# Minibinder changes against a Bacillaceae SHSP domain

The binder covered a largely acidic, partly hydrophobic surface of strands, loops and an adjoining helical stretch on a small heat shock protein (SHSP) domain-containing protein from Bacillaceae. All structures and binding changes here were predicted by computation, not observed.

Target sequence: MGRNSEDNPFKEMEKWLEHFFLDPLTSYLDQSAFRIDIFETDAEYIVEALLTDYTAAMLSVILNGHELIIRAEKDKETVSREVDFPFLLTDKQVTSRFSCGILEIFISKTSKGSGKDRRVPIQ

Starting binder, 71 residues: MIIINIKLILIDPDRSLYRIVAVLDGETVAQTREPIRGERAARAAAREIRDRLDLEYPPGTQYVFRFEPEN

Computed backbone of the complex, before any changes:
Amino acid sequence: MGRNSEDNPFKEMEKWLEHFFLDPLTSYLDQSAFRIDIFETDAEYIVEALLTDYTAAMLSVILNGHELIIRAEKDKETVSREVDFPFLLTDKQVTSRFSCGILEIFISKTSKGSGKDRRVPIQ
Amino acid sequence: MIIINIKLILIDPDRSLYRIVAVLDGETVAQTREPIRGERAARAAAREIRDRLDLEYPPGTQYVFRFEPEN
């Protein structure tokens, strides 16, 4: 049985992804701060931030309600990007790792998080 | 507005092999020549295809990345 078109959850995320990338601020921030790419799998969303001139100790991954905050601090300068999701990010299990200049943030579609605003350890 | 779907297709689960296919309006506009081993390498290859396509398509073209099973 097909899903009701008004209640298709894949359609809602698809619309959000279009809106996020169509926003002119996103293109500006990719150039002035750092690039973000979002991949979708059956089980998770994978957010990748291109941070080639940083080490893990310079980075922070913060969950605040619907908002993912990525901060990078180097030489007394701080740059950050914020991504608002159409769901409560704090309700999801989120893990992070940094390797070869790429910060990877894994947001589970199925595993529950604490529901609290928090800093995600970077492995 | 142009939206290009970049599909990361798992073609061999046992060997973790992927094919990357970029599709616009139902037509393949780019794809990997050789299978890619590993999910992380597949994501890197998808980003490389996006960068190449971005040289050919107008500013403002959007790229959506999705892992998919083989049909």

Each candidate was made from the best design so far, called the parent. Target residues are labelled as such; all others are the binder's.

## 1. R43Y

R43, in the binder's first helix, lay against target F39 and I46 and formed salt bridges with target E48 and E104, near the like-charged target R97. Were the binder to take on R43Y, the predicted result would be a large loss of binding. No reliable pose emerged, perhaps because both salt bridges were gone.

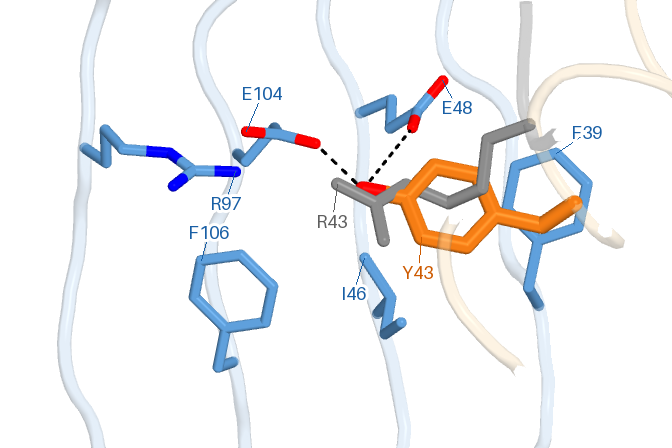
R43Y near target F39, I46, E48 and E104, with the old side chain gray, the new one orange and target residues blue. Only one of the repeated predictions is pictured each time, with dashes for its possible hydrogen bonds; the description keeps to bonds found in a majority of the models.

## 2. E39G

E39, in the same helix, sat near the like-charged target E44. After E39G, the binder was predicted to hold the target more loosely than the parent did. Glycine made no lasting contact. The contacts did not explain the loss, though glycine can destabilize a helix.

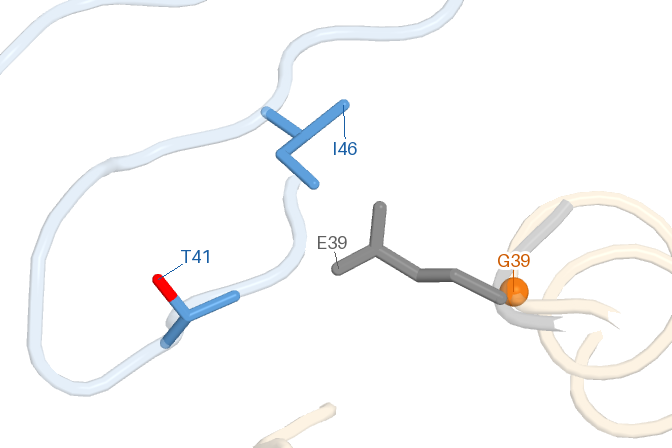
E39G near target T41 and I46.

## 3. L8W

L8, in the first strand, rested on target F39. The computed effect of L8W on binding was negative. Tryptophan reached target F39, E40 and T41, but F65 lost its backbone hydrogen bond to target E40, and F67 left target F39. The bulky ring may have displaced the fourth strand, outweighing new contacts on the target's helix.

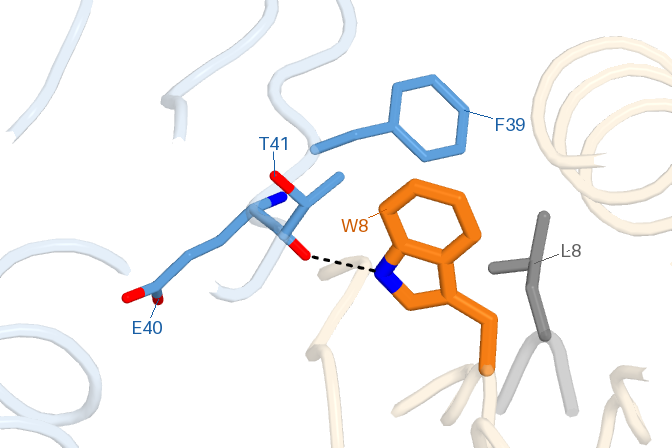
L8W near target F39, E40 and T41.

## 4. R43Y/V64I

R43 still bridged to target E48 and E104, while V64, in the fourth strand, only grazed target L17. For R43Y/V64I, the predicted binding verdict was strongly favorable, and this candidate became the parent.

The binder settled into a different position. Y43 lay against target F39, I46 and E104 and hydrogen-bonded to target E48 and E104. I64 packed against target E18 and F21, and Y18 bonded to the backbone of target D42. Since R43Y had failed alone, isoleucine's extra hydrophobic bulk probably supported a pose that suited tyrosine. V64I was not tried alone.

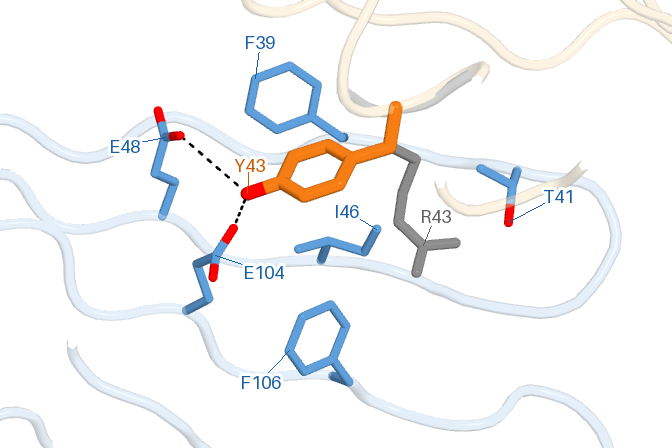
R43Y near target F39, I46, E48 and E104.

## 5. R50Q

R50, in the first helix, formed salt bridges with target D37 and E48, close to target R35. When R50Q was introduced into the parent, predicted binding was greatly weakened. The model found no dependable pose, suggesting that a neutral amide could not replace a positive charge between two carboxylates.

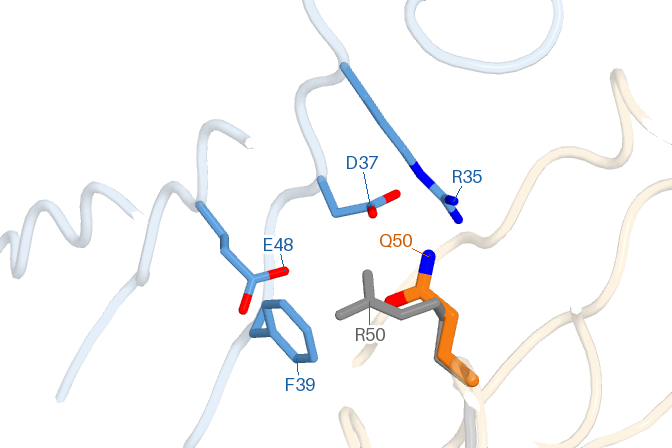
R50Q near target R35, D37 and E48.

## 6. L8Q/Q62M

L8 now only brushed target E40 and T41, and Q62, in the fourth strand, hydrogen-bonded to target D30. Relative to the parent, L8Q/Q62M made the modelled interaction much weaker. The binder could not be placed with confidence. Methionine could not keep that bond, and glutamine may have disturbed the binder's own packing, but the effects were not separated.

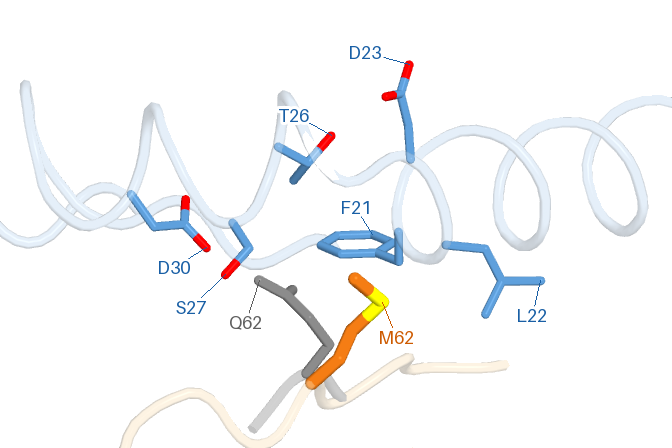
Q62M near target F21, L22 and D30.

## 7. Y43E

Y43 covered target F39 and I46 and bonded to target E48 and E104. With Y43E, the expected result was a large loss of binding. No clear pose remained. The change removed the ring and probably set a negative charge against two glutamates.

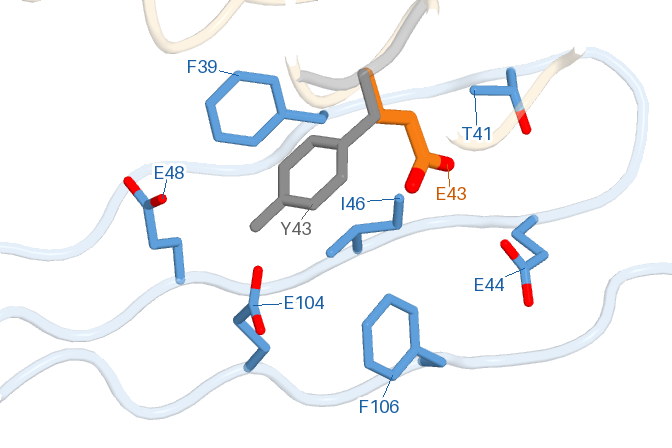
Y43E near target F39, I46, E48 and E104.

## 8. D54R/F65M

D54, in the first helix, formed a salt bridge with target R35, and F65, in the fourth strand, lay across target D37, I38 and F39. After D54R/F65M, the binder was predicted to hold on far more loosely than the parent. Its placement became uncertain. Repulsion from target R35 or poorer packing by methionine could have been responsible.

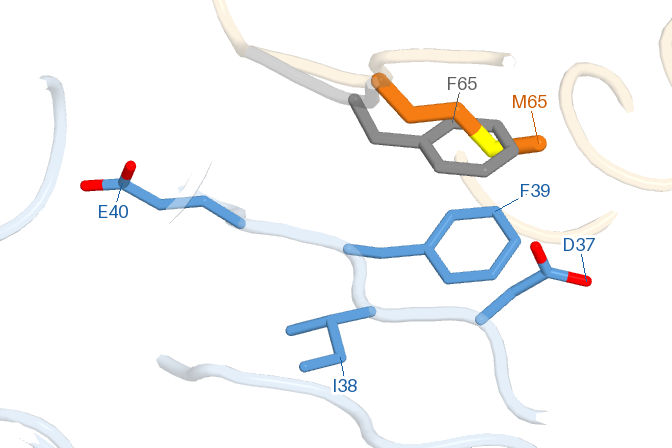
F65M near target D37, I38 and F39.

## 9. F67L

F67, in the fourth strand, rested along target E40, T41 and D42. The predicted effect of F67L on binding was strongly negative. No convincing complex formed, possibly because leucine lacked the broad, flat face needed to cover this stretch.

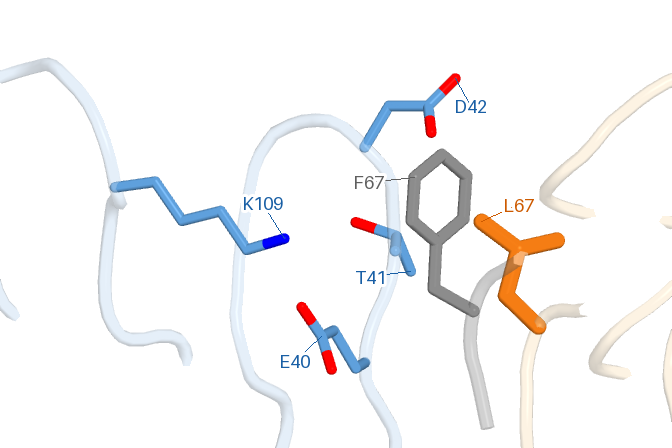
F67L near target E40, T41 and D42.

## 10. R50N

R50 paired with target D37 and E48. For R50N, the computed binding verdict was strongly unfavorable. As with glutamine, no reliable pose was found. Two neutral amides of different lengths had now failed, pointing to a need for arginine's charge and perhaps its reach.

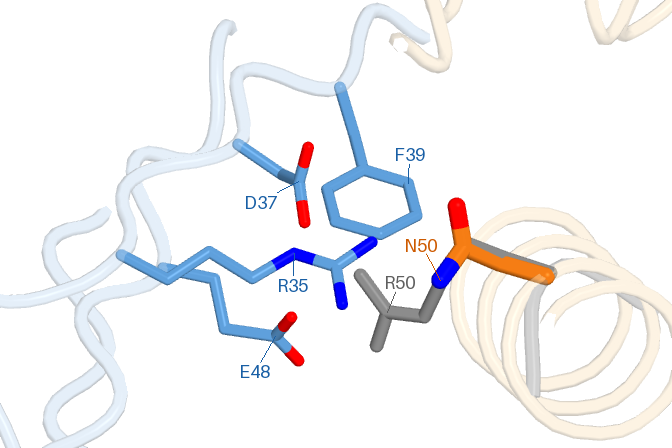
R50N near target R35, D37 and E48.

## 11. Y43F

Y43 set its ring on target F39 and I46 while hydrogen-bonding to target E48 and E104. When Y43F was introduced, modelled binding was sharply weakened, and the pose was no longer dependable. Only the hydroxyl had been removed, so its bonds to the glutamates probably helped anchor this arrangement.

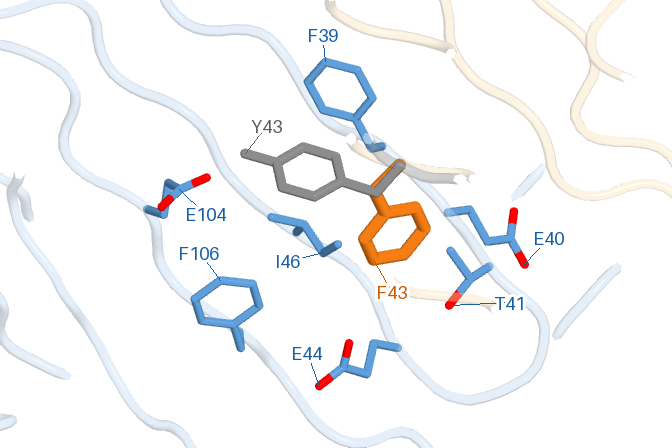
Y43F near target F39, I46 and E104.

## 12. Y43F/Q62L

Y43 bonded to target E48 and E104, and Q62 to target D30. Relative to the parent, Y43F/Q62L made the predicted interaction far weaker. Neither new side chain could make those bonds, and the binder found no clear placement. Y43F had already failed alone, so Q62L could be judged only as not rescuing it.

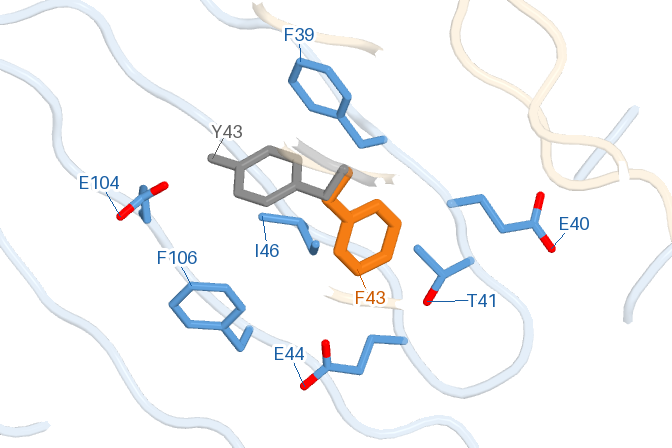
Y43F near target F39, I46 and E104.

## 13. E39G

In the current pose, E39 pressed against target T41, D42 and A43 and hydrogen-bonded to all three, with its charge close to that of target D42. With E39G, the predicted result was an improvement in binding, and the candidate became the parent.

Glycine only skimmed target T41 and D42. Y18 gained a bond to the side chain of target D42, Q62 bonded to the backbone of target F21, and I64 reached target L22, although a few other packing contacts disappeared. Relief of crowding and repulsion probably helped. The same change had hurt in candidate 2, where E39 had not been pressed against this loop.

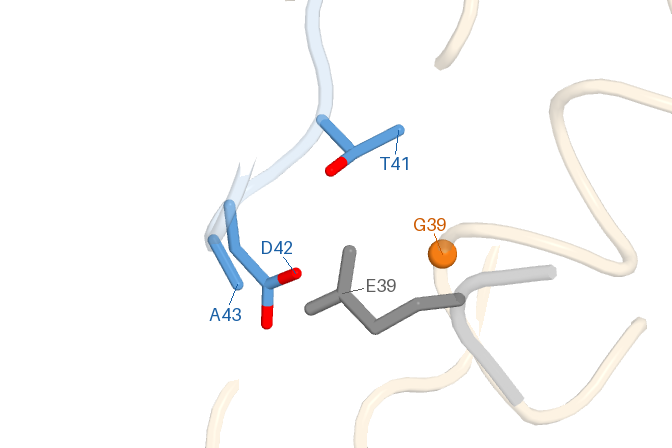
E39G near target T41, D42 and A43.

## 14. Y43R

Y43 lay on target F39 and I46 and bonded to target E104. After Y43R, the binder was expected to hold the target much more loosely than the parent did. Arginine recovered its salt bridges to target E48 and E104, but sat near target R97 again, and the binder moved, breaking both bonds from Y18 to target D42. Tyrosine apparently supported a better overall fit once I64 was present.

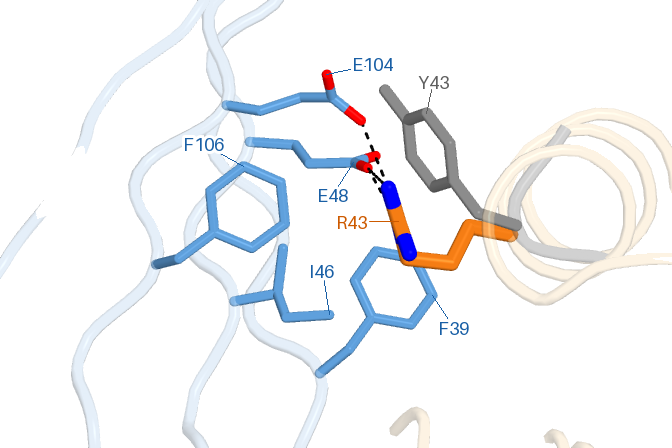
Y43R near target F39, I46, E48 and E104.

## 15. P69K

P69, in a loop near the binder's C-terminus, had no persistent target contact. The computed effect of P69K on binding was neutral, and the parent was kept. Lysine also made no lasting contact, which likely explained the tolerance.

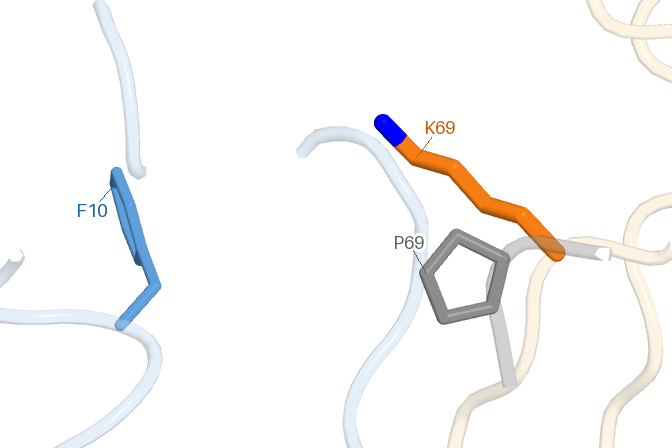
P69K with target F10.

## 16. Q62K

Q62 hydrogen-bonded to the backbone of target F21. For Q62K, the predicted binding verdict was favorable, and the change was carried forward. Lysine kept that bond and also packed against target F21. Its longer hydrocarbon stem probably supplied the gain, and its charge may have suited the acidic surroundings.

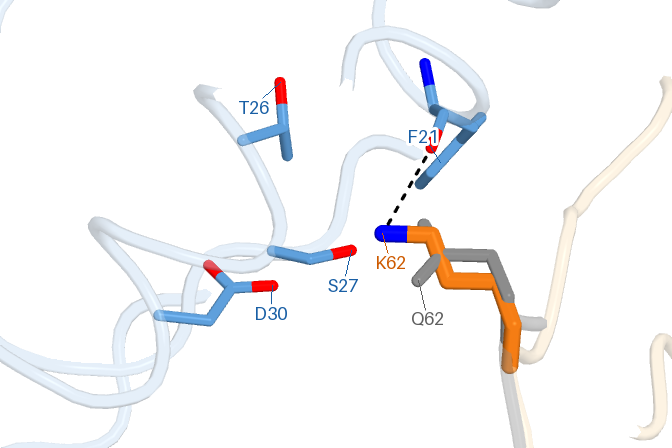
Q62K near target F21, T26 and D30.

## 17. D54E/I64H

D54 now made only marginal contact with target R35, while I64 covered target F21 and L22. When D54E/I64H was introduced, predicted binding was essentially unchanged, so the parent stayed. E54 formed a salt bridge with target R35, H64 packed on target F21 alone, and I3 also reached that residue. Gains and losses may have cancelled, or both changes may have mattered little.

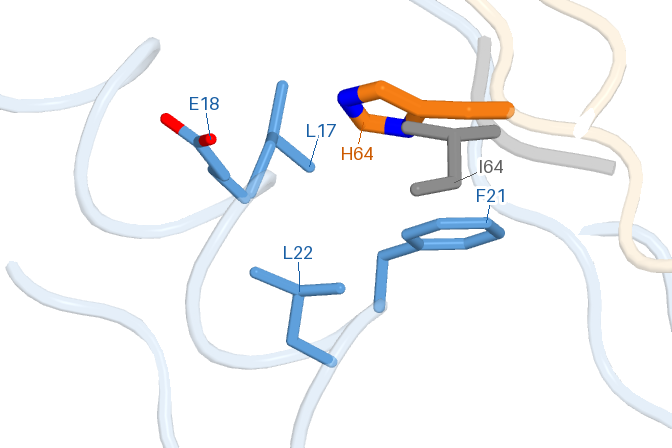
I64H near target E18, F21 and L22.

## 18. R40F/I64V

R40, in the first helix, formed a salt bridge with target E44 and leaned on target F106, near target R97. I64 covered target F21 and L22. Relative to the parent, R40F/I64V made the modelled interaction much weaker.

F40 kept the contact with target F106 but not the salt bridge, and V64 scarcely reached target F21. S16 also lost a bond to target D42, and R47 its bridge to target E104. Either change could have contributed, though the poor reach of valine fitted the contrast between candidates 1 and 4.

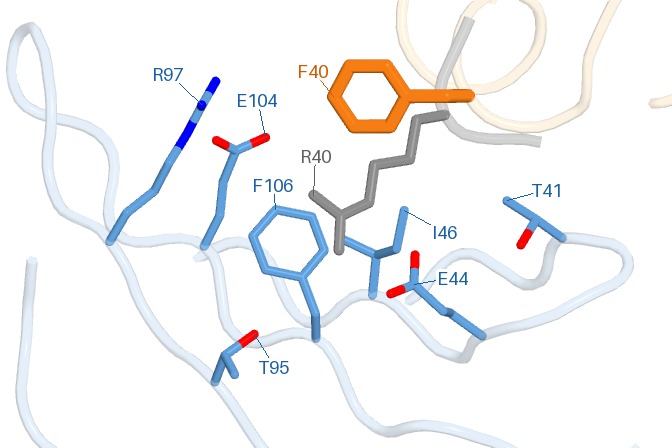
R40F near target E44, R97 and F106.

## 19. F65I

F65 lay against target F21, D37 and F39. With F65I, the expected result was no real change in binding, and the parent was retained. Isoleucine touched the same three residues, suggesting that hydrophobic bulk sufficed without a ring.

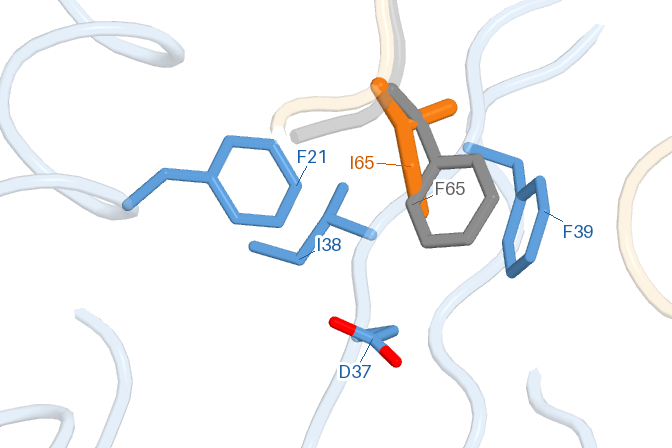
F65I near target F21, D37 and F39.

## What the target wants

The best design was candidate 16, carrying E39G/R43Y/Q62K/V64I. It had a confidently modelled interface and was predicted to bind far better than the start.

Final binder: MIIINIKLILIDPDRSLYRIVAVLDGETVAQTREPIRGGRAAYAAAREIRDRLDLEYPPGTKYIFRFEPEN

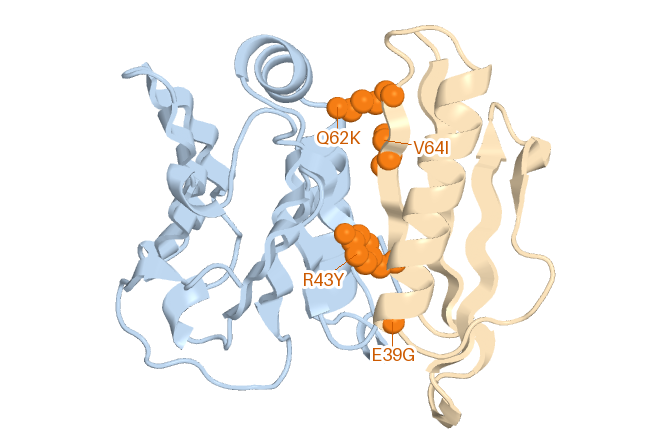
The final complex, with the target pale blue, the binder pale orange and side chains that differ from the start as orange spheres.

Along the binder's first helix, the predictions favored tyrosine at 43, with its ring on target F39 and I46 and its hydroxyl at target E104, provided position 64 supported that pose. They favored arginine at 50 for target D37 and E48. R40 and R47 supplied further salt bridges, though neither was tested alone. In this pose, glycine at 39 was preferred beside target D42, which S16 and Y18 hydrogen-bonded.

Along the fourth strand, the predictions favored lysine at 62 and a side chain larger than valine at 64, both against target F21. Phenylalanine or isoleucine served at 65, while 67 did best with its aromatic ring. They argued against neutral amides at 50, leucine at 67, tryptophan at 8 in the starting pose, and glutamate, phenylalanine or arginine at 43 once the pose had shifted.